# Side-chain swaps in a minibinder against a DUF3368 protein

The target is a DUF3368 domain-containing protein from Bacteroidota, and the sequence used may cover only one domain of it. Its site is a mostly helical surface where aliphatic side chains lie among charged and polar ones.

Target sequence: MHKTIISDTSCLIILSKIGELDLLEKLYKRVITTQEIADEFGEPLPEWLIIETVFDKLRQQILELQIDKGESSAIALALEIKDSTIILDDFKARKVALRLGLTIMGTIGIIIKAKLNGILPSIKPILNSIKSTNFRISPELELQALKQANEL

Starting minibinder, 84 residues: SSKMIRLIFFILIMLETSDRDDIEYLAKFLKAIKSGGSGEEPRRYYEQMTPEQRALFDKMAEILGLDPDDESAFEKFVDIIRKA

A model of the two together, with the target as the first chain:
Amino acid sequence: MHKTIISDTSCLIILSKIGELDLLEKLYKRVITTQEIADEFGEPLPEWLIIETVFDKLRQQILELQIDKGESSAIALALEIKDSTIILDDFKARKVALRLGLTIMGTIGIIIKAKLNGILPSIKPILNSIKSTNFRISPELELQALKQANEL
Amino acid sequence: SSKMIRLIFFILIMLETSDRDDIEYLAKFLKAIKSGGSGEEPRRYYEQMTPEQRALFDKMAEILGLDPDDESAFEKFVDIIRKA
């Protein structure tokens, strides 16, 4: 448990719906988000999920020209925190974050990391739980996730 | 769009060396274009630019392949951003 993770809205919603929100706490020393994302999530945050404030609001405003408010706040926060990883699932937001030199991960990547770190014995039940929600996982993404988790 | 992303990166880079008020003005100008709102709001921003703000606009226009000295440069710029 060595790095800061900045959660996005989709990751919080998905993990909360399947009862696995604590994976973030088990994987990372410091789990943070922004007030914008907390507002989009719309549920009380666990005590270990800390809201941090973006100092440079102008960078956030510039990002908002192309990226939604929650993602813009998370990217702006990531630019202010050394050695952080940001969770982003949206293609456009991921592209911008990568161009800015940020380290990114997706929600499925969190699940794979939890398995490879011994926190989960298998990702298959987690993927099945996600399928029972509104969240869509393509067969191709599921196959790649199982391969990366050493469960093929 | 790649065009808007290129302008965002230009503006983020210029934030390091330019007056923050000038950068904020350009961000609001671009937001006014993207919003499509009042119709005349982007033109008011453009017409009220200081020489420093206009120099930054000219570089943005050049990034988009426009001649900033063309009398239709503003309207072409707006059209490109709205389509992005």

At the start, binder helix 1 lies against target Leu58, Arg59, Ile62, Leu65 and Gln66 and reaches a second patch at Val96, Arg99 and Leu100. Binder helix 2 meets target Asp56, Leu58 and Leu65. Each step makes one or more swaps in the incumbent, the best binder so far. Every structure, gain, loss and neutral result here is computed rather than measured.

## Step 1: Arg20Tyr

Arg20, in binder helix 2, forms a salt bridge with target Asp56 and rests against Leu58. With tyrosine there, computed binding goes down sharply, and the binder cannot be placed reliably. The likely cause is loss of the positive charge that pairs with the aspartate.

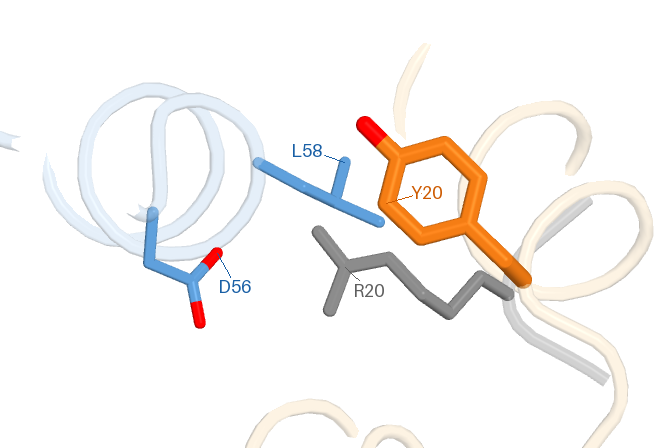
Arg20Tyr beside target Asp56 and Leu58, with the old side chain gray, the new one orange and target residues blue. Only one of the repeated predictions is pictured each time, with dashes for its possible hydrogen bonds; the discussion ignores those that don't recur across predictions.

## Step 2: Lys3Arg/Ile8Val/Leu12Tyr

In helix 1, Lys3 has no stable contact, Ile8 touches target Leu65 and Gln66, and Leu12 touches target Arg59 and Ile62. Predicted binding is much weaker after the swaps.

Arg3 stays free and Val8 meets target Ile62. Tyr12 hydrogen-bonds to target Arg59 and reaches Leu79 and Leu100. Despite these contacts, its large, polar-tipped ring may fit poorly where leucine sat, though its effect is not isolated.

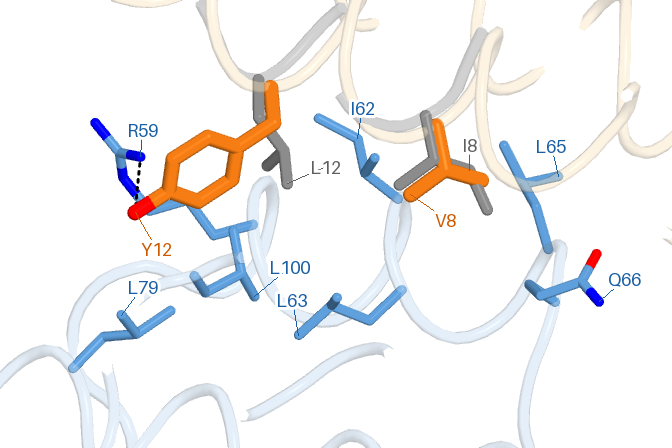
Leu12Tyr and Ile8Val among target residues including Arg59, Ile62, Leu79 and Leu100.

## Step 3: Glu16Asp/Ile23Arg

Glu16 in helix 1 grazes target Arg59, while Ile23 in helix 2 lies against target Leu58. The pair is expected to reduce affinity greatly, and no dependable binding mode emerges. Placing arginine's charge against a hydrophobic leucine is a plausible cause.

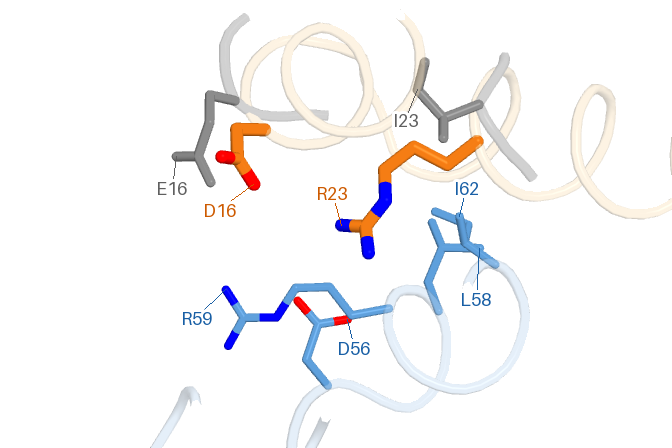
Ile23Arg and Glu16Asp, laid onto the earlier design's pose, with target Asp56, Leu58, Arg59 and Ile62.

## Step 4: Met4Tyr/Ile11Tyr/Glu24Ser

In helix 1, Met4 touches target Leu65 and Gln66, and Ile11 touches target Ile62. Glu24 in helix 2 meets target Leu58. Computed binding falls steeply, leaving the binder's position uncertain. The tyrosines may crowd the target helix, and serine may be too short to cover its Leu58.

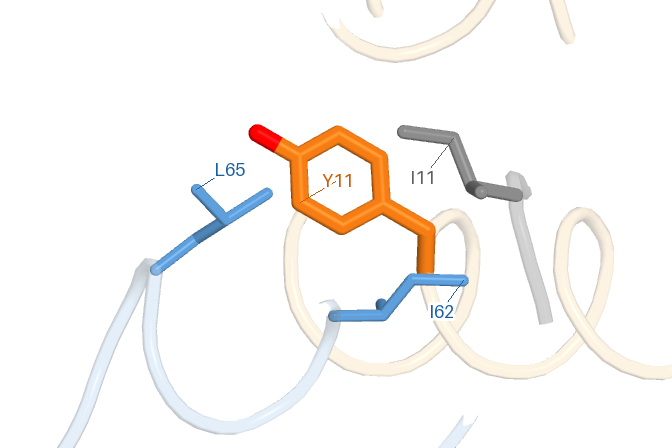
Ile11Tyr beside target Ile62 and Leu65.

## Step 5: Arg20Phe/Ile23Leu/Ala27Asn

These swaps are all in helix 2. Arg20 pairs with target Asp56 and, like Ile23, covers target Leu58, while Ala27 brushes target Ile62 and Leu65. The variant has far weaker predicted binding.

The binder sits differently, with Phe20 just reaching target Lys92, Leu23 on target Gln66 and Asn27 without a steady partner. As in step 1, losing the salt bridge may release helix 2.

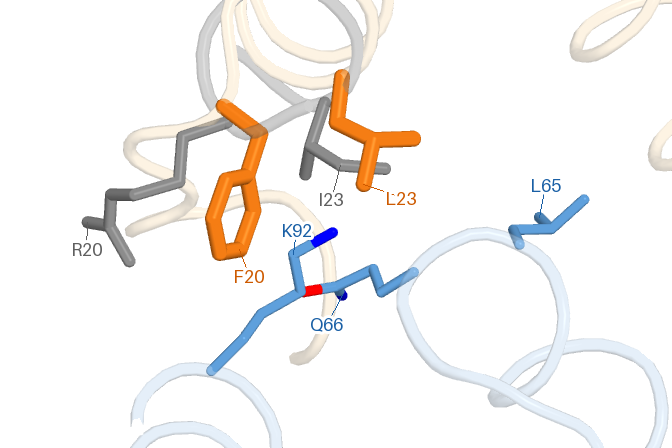
Ile23Leu and Arg20Phe, with the old binder laid onto the new pose, near target Leu65, Gln66 and Lys92.

## Step 6: Ile5Leu/Ile8Val

In helix 1, Ile5 only skims target Gln66 and Arg99, and Ile8 rests on target Leu65 and Gln66. The swaps are expected to enhance affinity, and this variant replaces the starting design as incumbent.

Leu5 settles against target Gln66, and Val8 keeps target Leu65. Hydrogen bonds appear from the Ser1 backbone to target Gln66 and from binder Lys34 to the backbone of target Leu65. Less bulk at position 8 and different branching at position 5 may let the helices seat better, but neither swap can be credited alone.

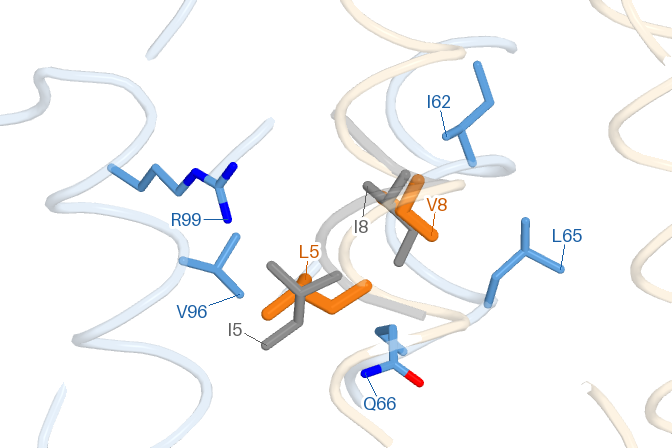
Ile8Val and Ile5Leu with target Ile62, Leu65, Gln66, Val96 and Arg99.

## Step 7: Phe9Asp/Leu30Phe

Phe9 in helix 1 covers target Val96, Arg99 and Leu100, and Leu30 in helix 2 touches target Leu65. Computed binding drops heavily, with no reliable placement. Aspartate is the likelier culprit, since a short, charged side chain covers a largely hydrophobic patch poorly, even with an arginine nearby.

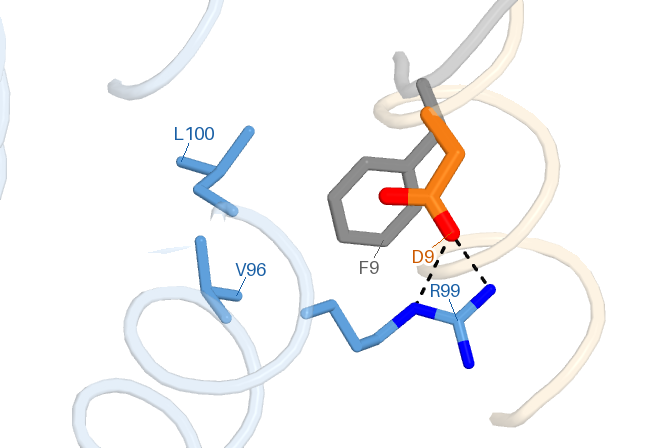
Phe9Asp facing target Val96, Arg99 and Leu100.

## Step 8: Leu15Ile/Glu24Gly/Leu30Glu

Leu15 in helix 1 touches target Leu58 and Arg59. In helix 2, Glu24 meets target Leu58 and Leu30 meets target Leu65. Predicted binding is much weaker, and the arrangement of the complex is unresolved. Glycine may destabilize helix 2, isoleucine may fit less well, and glutamate brings charge to a nonpolar contact. Any of these could contribute.

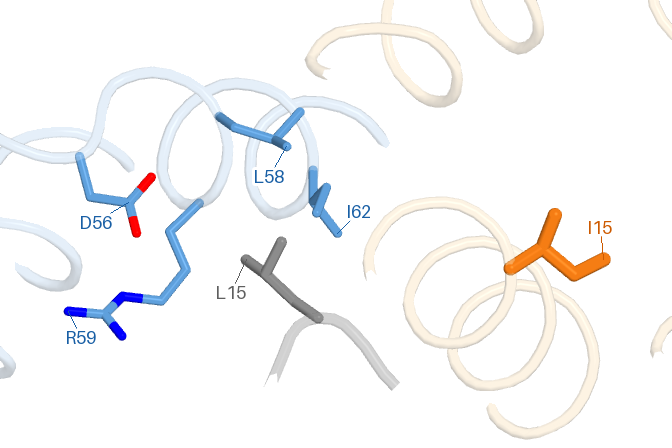
Leu15Ile, laid onto the earlier design's pose, with target Asp56, Leu58, Arg59 and Ile62.

## Step 9: Phe9His/Arg20Lys

Binder Phe9 lies on target Val96, Arg99 and Leu100, while Arg20 engages target Asp56 and Leu58. A large reduction in affinity is expected, and no convincing complex forms in the model. Histidine is probably too polar for its patch. Lysine keeps the charge but may miss the geometry of arginine's broad guanidinium group.

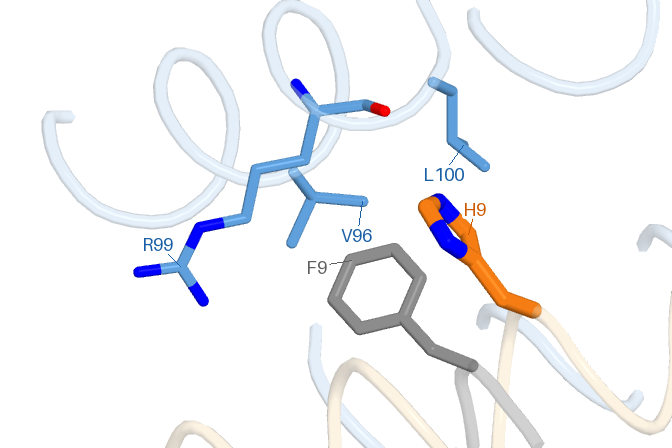
Phe9His next to target Val96, Arg99 and Leu100.

## Step 10: Met4Thr/Leu12Val/Glu16Asn

Along helix 1, Met4 touches target Gln66, Leu12 lies on target Arg59 and Ile62, and Glu16 grazes that same arginine. Computed binding goes far down, and the binder finds no clear position. Valine may be too short to fill the space leucine occupied, although the other swaps could share the blame.

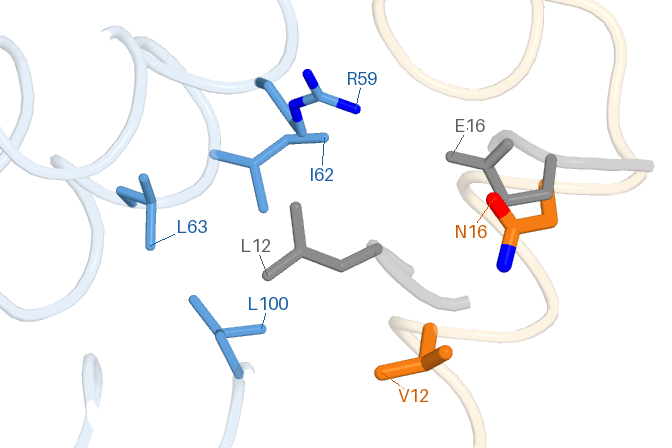
Leu12Val and Glu16Asn, laid onto the earlier design's pose, with target Arg59, Ile62, Leu63 and Leu100.

## Step 11: Ile11Leu

Ile11 in helix 1 sits against target Ile62. With leucine, predicted binding is stronger, and the swap joins the incumbent.

Leu11 keeps the contact, and binder Val8 now also reaches target Ile62. Size and hydrophobicity are essentially unchanged, so the gain probably comes from shape. Moving the branch away from the backbone may ease packing, and leucine also favors a helix more than isoleucine does.

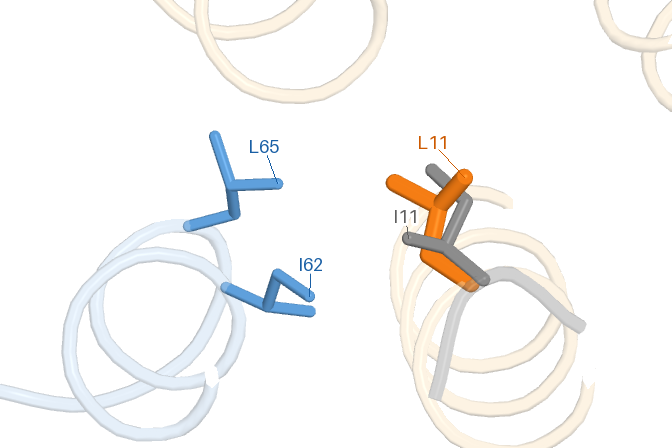
Ile11Leu beside target Ile62 and Leu65.

## Step 12: Ser1Asp/Phe9Ile

Ser1, at the binder's N-terminus, hydrogen-bonds through its backbone to target Gln66, and Phe9 covers target Val96, Arg99 and Leu100. Computed binding is about the same, so the incumbent stays.

Asp1 forms salt bridges with target Lys95 and Arg99, and Ile9 retains target Arg99 and Leu100. Binder Leu5 moves from target Gln66 to Val96, while Val8 and Leu12 reach target Leu63. Position 9 apparently needs no aromatic ring, and the salt bridges may be too exposed to water to add much.

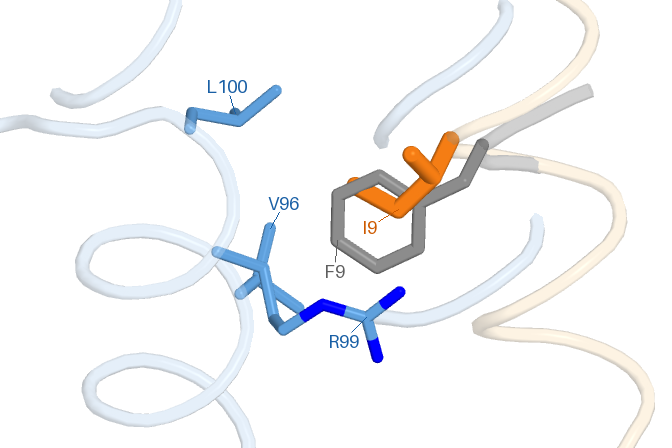
Phe9Ile with target Val96, Arg99 and Leu100.

## Step 13: Phe9Ile/Leu12Tyr/Leu30Ala

Binder Phe9 touches target Val96, Arg99 and Leu100, Leu12 touches target Arg59 and Ile62, and Leu30 touches target Leu65. The combination is expected to reduce affinity severely.

Ile9 keeps target Arg99 and Leu100, and Ala30 keeps target Leu65. Tyr12 stays on target Arg59 but trades Ile62 for Leu79 and Leu100, and the hydrogen bonds from binder Ser1 and Lys34 disappear. Tyrosine is the swap shared with step 2, suggesting that its bulk disturbs the fit.

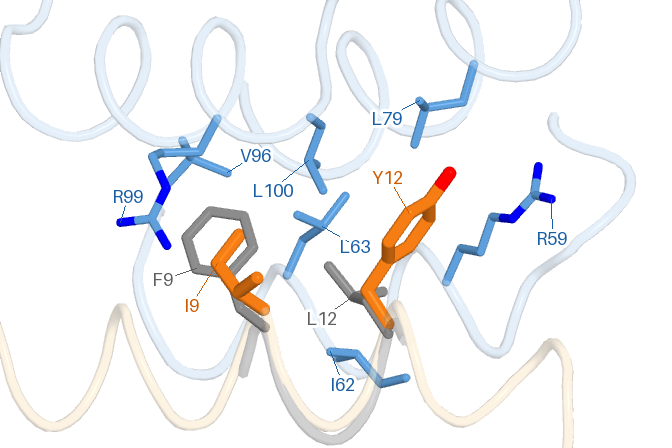
Leu12Tyr and Phe9Ile among target residues including Arg59, Ile62, Leu79, Arg99 and Leu100.

## Step 14: Met4Thr/Ala27Val/Leu30Phe

Met4 lies against target Leu65 and Gln66. In helix 2, Ala27 lightly touches target Gln61, Ile62 and Leu65, and Leu30 rests on target Leu65. Predicted binding hardly changes, and the swaps are not kept.

Thr4 hydrogen-bonds to target Gln66 as Ser1 loses its bond there. Val27 meets target Gln61, and Phe30 stays on target Leu65. Gains and losses may cancel. The tolerance of Thr4 and Phe30 here points toward their companion swaps as the trouble in steps 7 and 10.

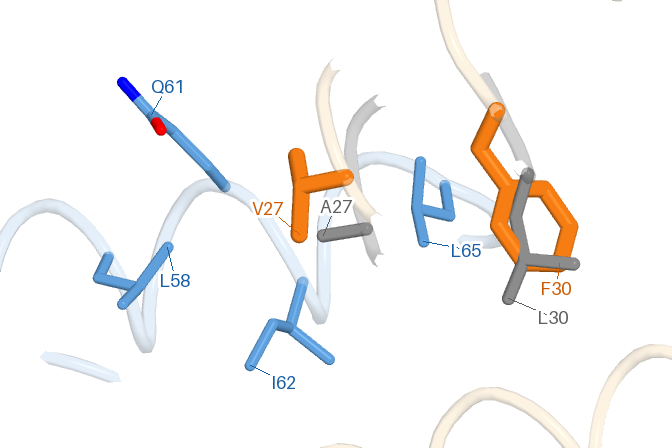
Ala27Val and Leu30Phe with target Leu58, Gln61, Ile62 and Leu65.

## Step 15: Glu24Trp

Glu24 in helix 2 leans on target Leu58. Tryptophan sends computed binding sharply down. The binder adopts a different orientation, in which Trp24 has no lasting contact. The large indole ring probably cannot be accommodated in the original arrangement.

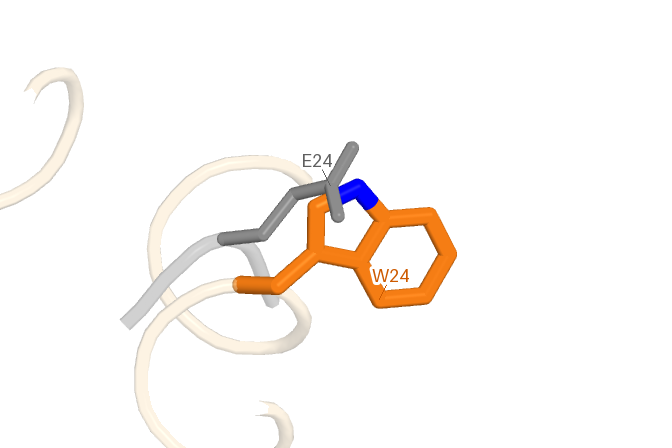
Glu24Trp, with the old binder laid onto the new pose and no target residue close enough to draw.

## Step 16: Lys59Arg

Binder Lys59, in helix 4, makes no steady contact with the target. The swap is expected to leave affinity about unchanged and is not adopted. The arginine also finds no partner, as seems reasonable for a conservative change outside the interface.

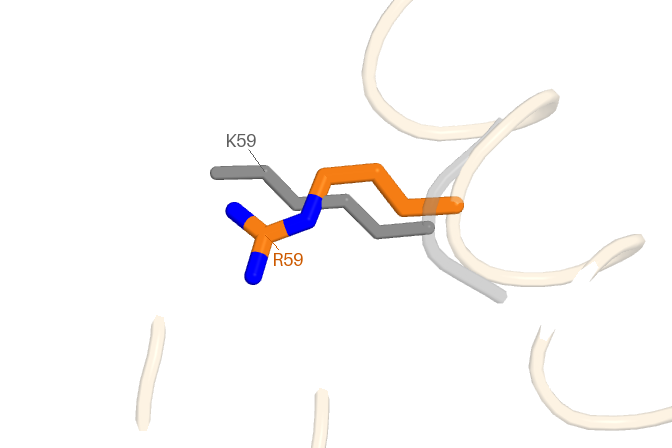
Binder Lys59Arg, with no target residue near enough to show.

## Step 17: Phe9Met/Asp21Ala/Ala27Val

Phe9 covers target Val96, Arg99 and Leu100. In helix 2, Asp21 has no stable contact and Ala27 skims target Gln61, Ile62 and Leu65. Computed binding goes up, and all three swaps enter the incumbent.

Met9 holds target Arg99 and Leu100, Val27 meets target Gln61, and Ala21 stays free. Binder Leu5 shifts from target Gln66 to Val96, Val8 gains target Leu63, and Ile23 gains target Ile62. Flexible methionine may permit closer seating, valine may fill a gap, and alanine may steady the helix. Their shares are unknown, and Val27 was also part of the neutral step 14.

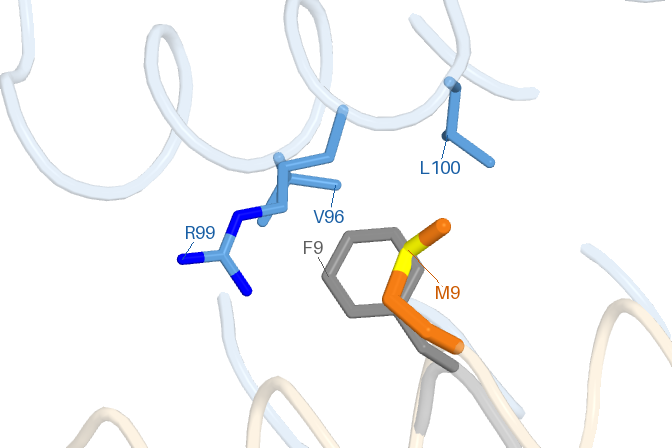
Phe9Met against target Val96, Arg99 and Leu100.

## Step 18: Leu30Ala

Leu30 in helix 2 touches target Leu65. Predicted binding holds roughly level with alanine, and the incumbent keeps leucine.

Ala30 still reaches target Leu65 and binder Lys31 gains target Gln61, while Val8 loses target Leu65 and Ile23 loses target Ile62. Size seems to matter little here, which further implicates Tyr12 in step 13.

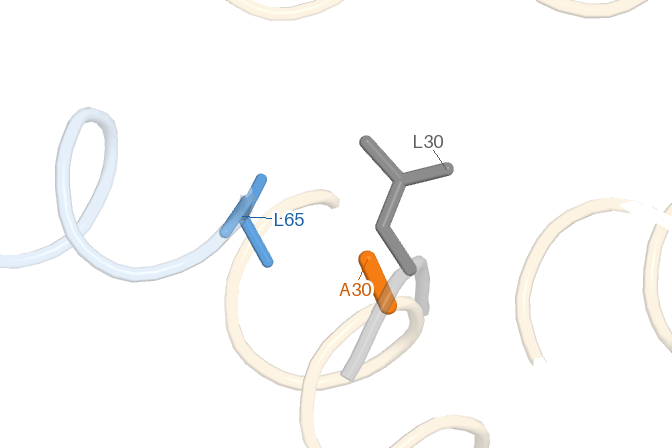
Leu30Ala beside target Leu65.

## Step 19: Leu12Lys/Leu15Glu/Lys31Leu

In helix 1, Leu12 contacts target Arg59, Ile62 and Leu100, and Leu15 contacts target Leu58 and Arg59. Lys31 in helix 2 brushes target Gln61, Glu64 and Leu65. Predicted binding is far weaker, with no trustworthy placement. Charges at positions 12 and 15 probably disrupt hydrophobic packing, because burying them means stripping away their water.

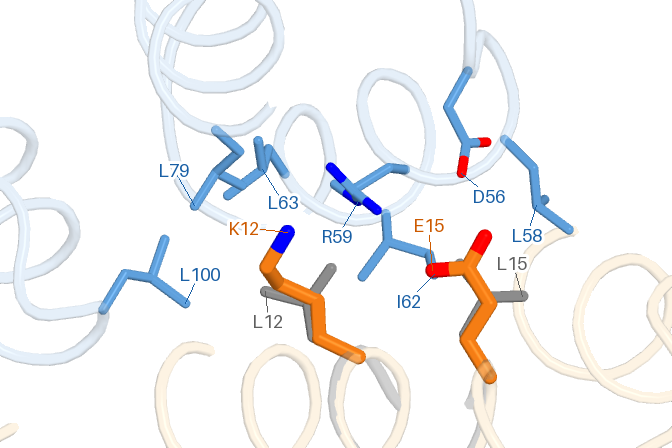
Leu15Glu and Leu12Lys, laid onto the earlier design's pose, near target residues including Leu58, Arg59, Ile62 and Leu100.

## The resulting design: Ile5Leu/Ile8Val/Phe9Met/Ile11Leu/Asp21Ala/Ala27Val

The best design is the incumbent from step 17, which also carries the swaps of steps 6 and 11. Its predicted binding is far stronger than that of the starting design, and its interface is modelled with confidence.

Final sequence: SSKMLRLVMFLLIMLETSDRADIEYLVKFLKAIKSGGSGEEPRRYYEQMTPEQRALFDKMAEILGLDPDDESAFEKFVDIIRKA

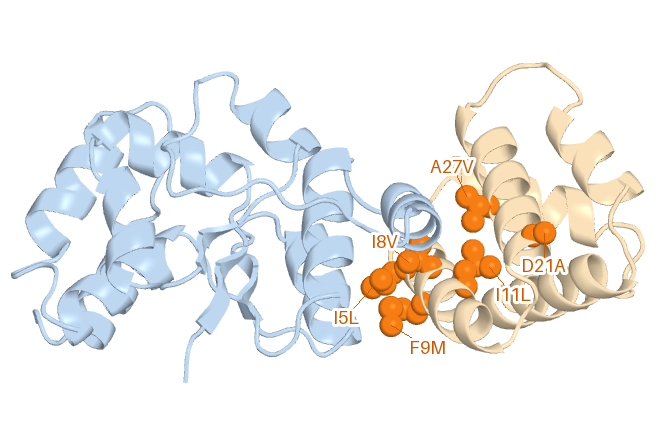
The whole final complex, with the target pale blue, the binder pale orange and side chains that differ from the start as orange spheres.

## What the target wants from a binder

The predictions favor medium-sized nonpolar side chains along binder helix 1. Val8, Leu11, Leu12 and Leu15 cover the target helix from Leu58 to Leu65, centered on Ile62, while Leu5 and Met9 cover the target patch of Lys95, Val96, Arg99 and Leu100. Position 9 accepts methionine, phenylalanine or isoleucine, whereas every variant that replaces Leu12 has much weaker computed binding, though always alongside other swaps.

On helix 2, they favor Arg20 paired with target Asp56, Ile23 and Glu24 against target Leu58, and a compact nonpolar residue at position 27. Binder Ser1, Met4, Leu30 and Lys34 line the edge around target Leu65 and Gln66. This edge appears more forgiving, with Asp1, Thr4, Ala30 and Phe30 all found in neutral variants.

The predictions argue most directly against tyrosine at binder position 20 and tryptophan at 24. Combined swaps also caution against other replacements of Arg20, tyrosine at 11 or 12, and polar or charged side chains at 9, 12, 15 or 23. The predicted gains come with modest reshaping of nonpolar side chains while the salt bridge to target Asp56 stays in place.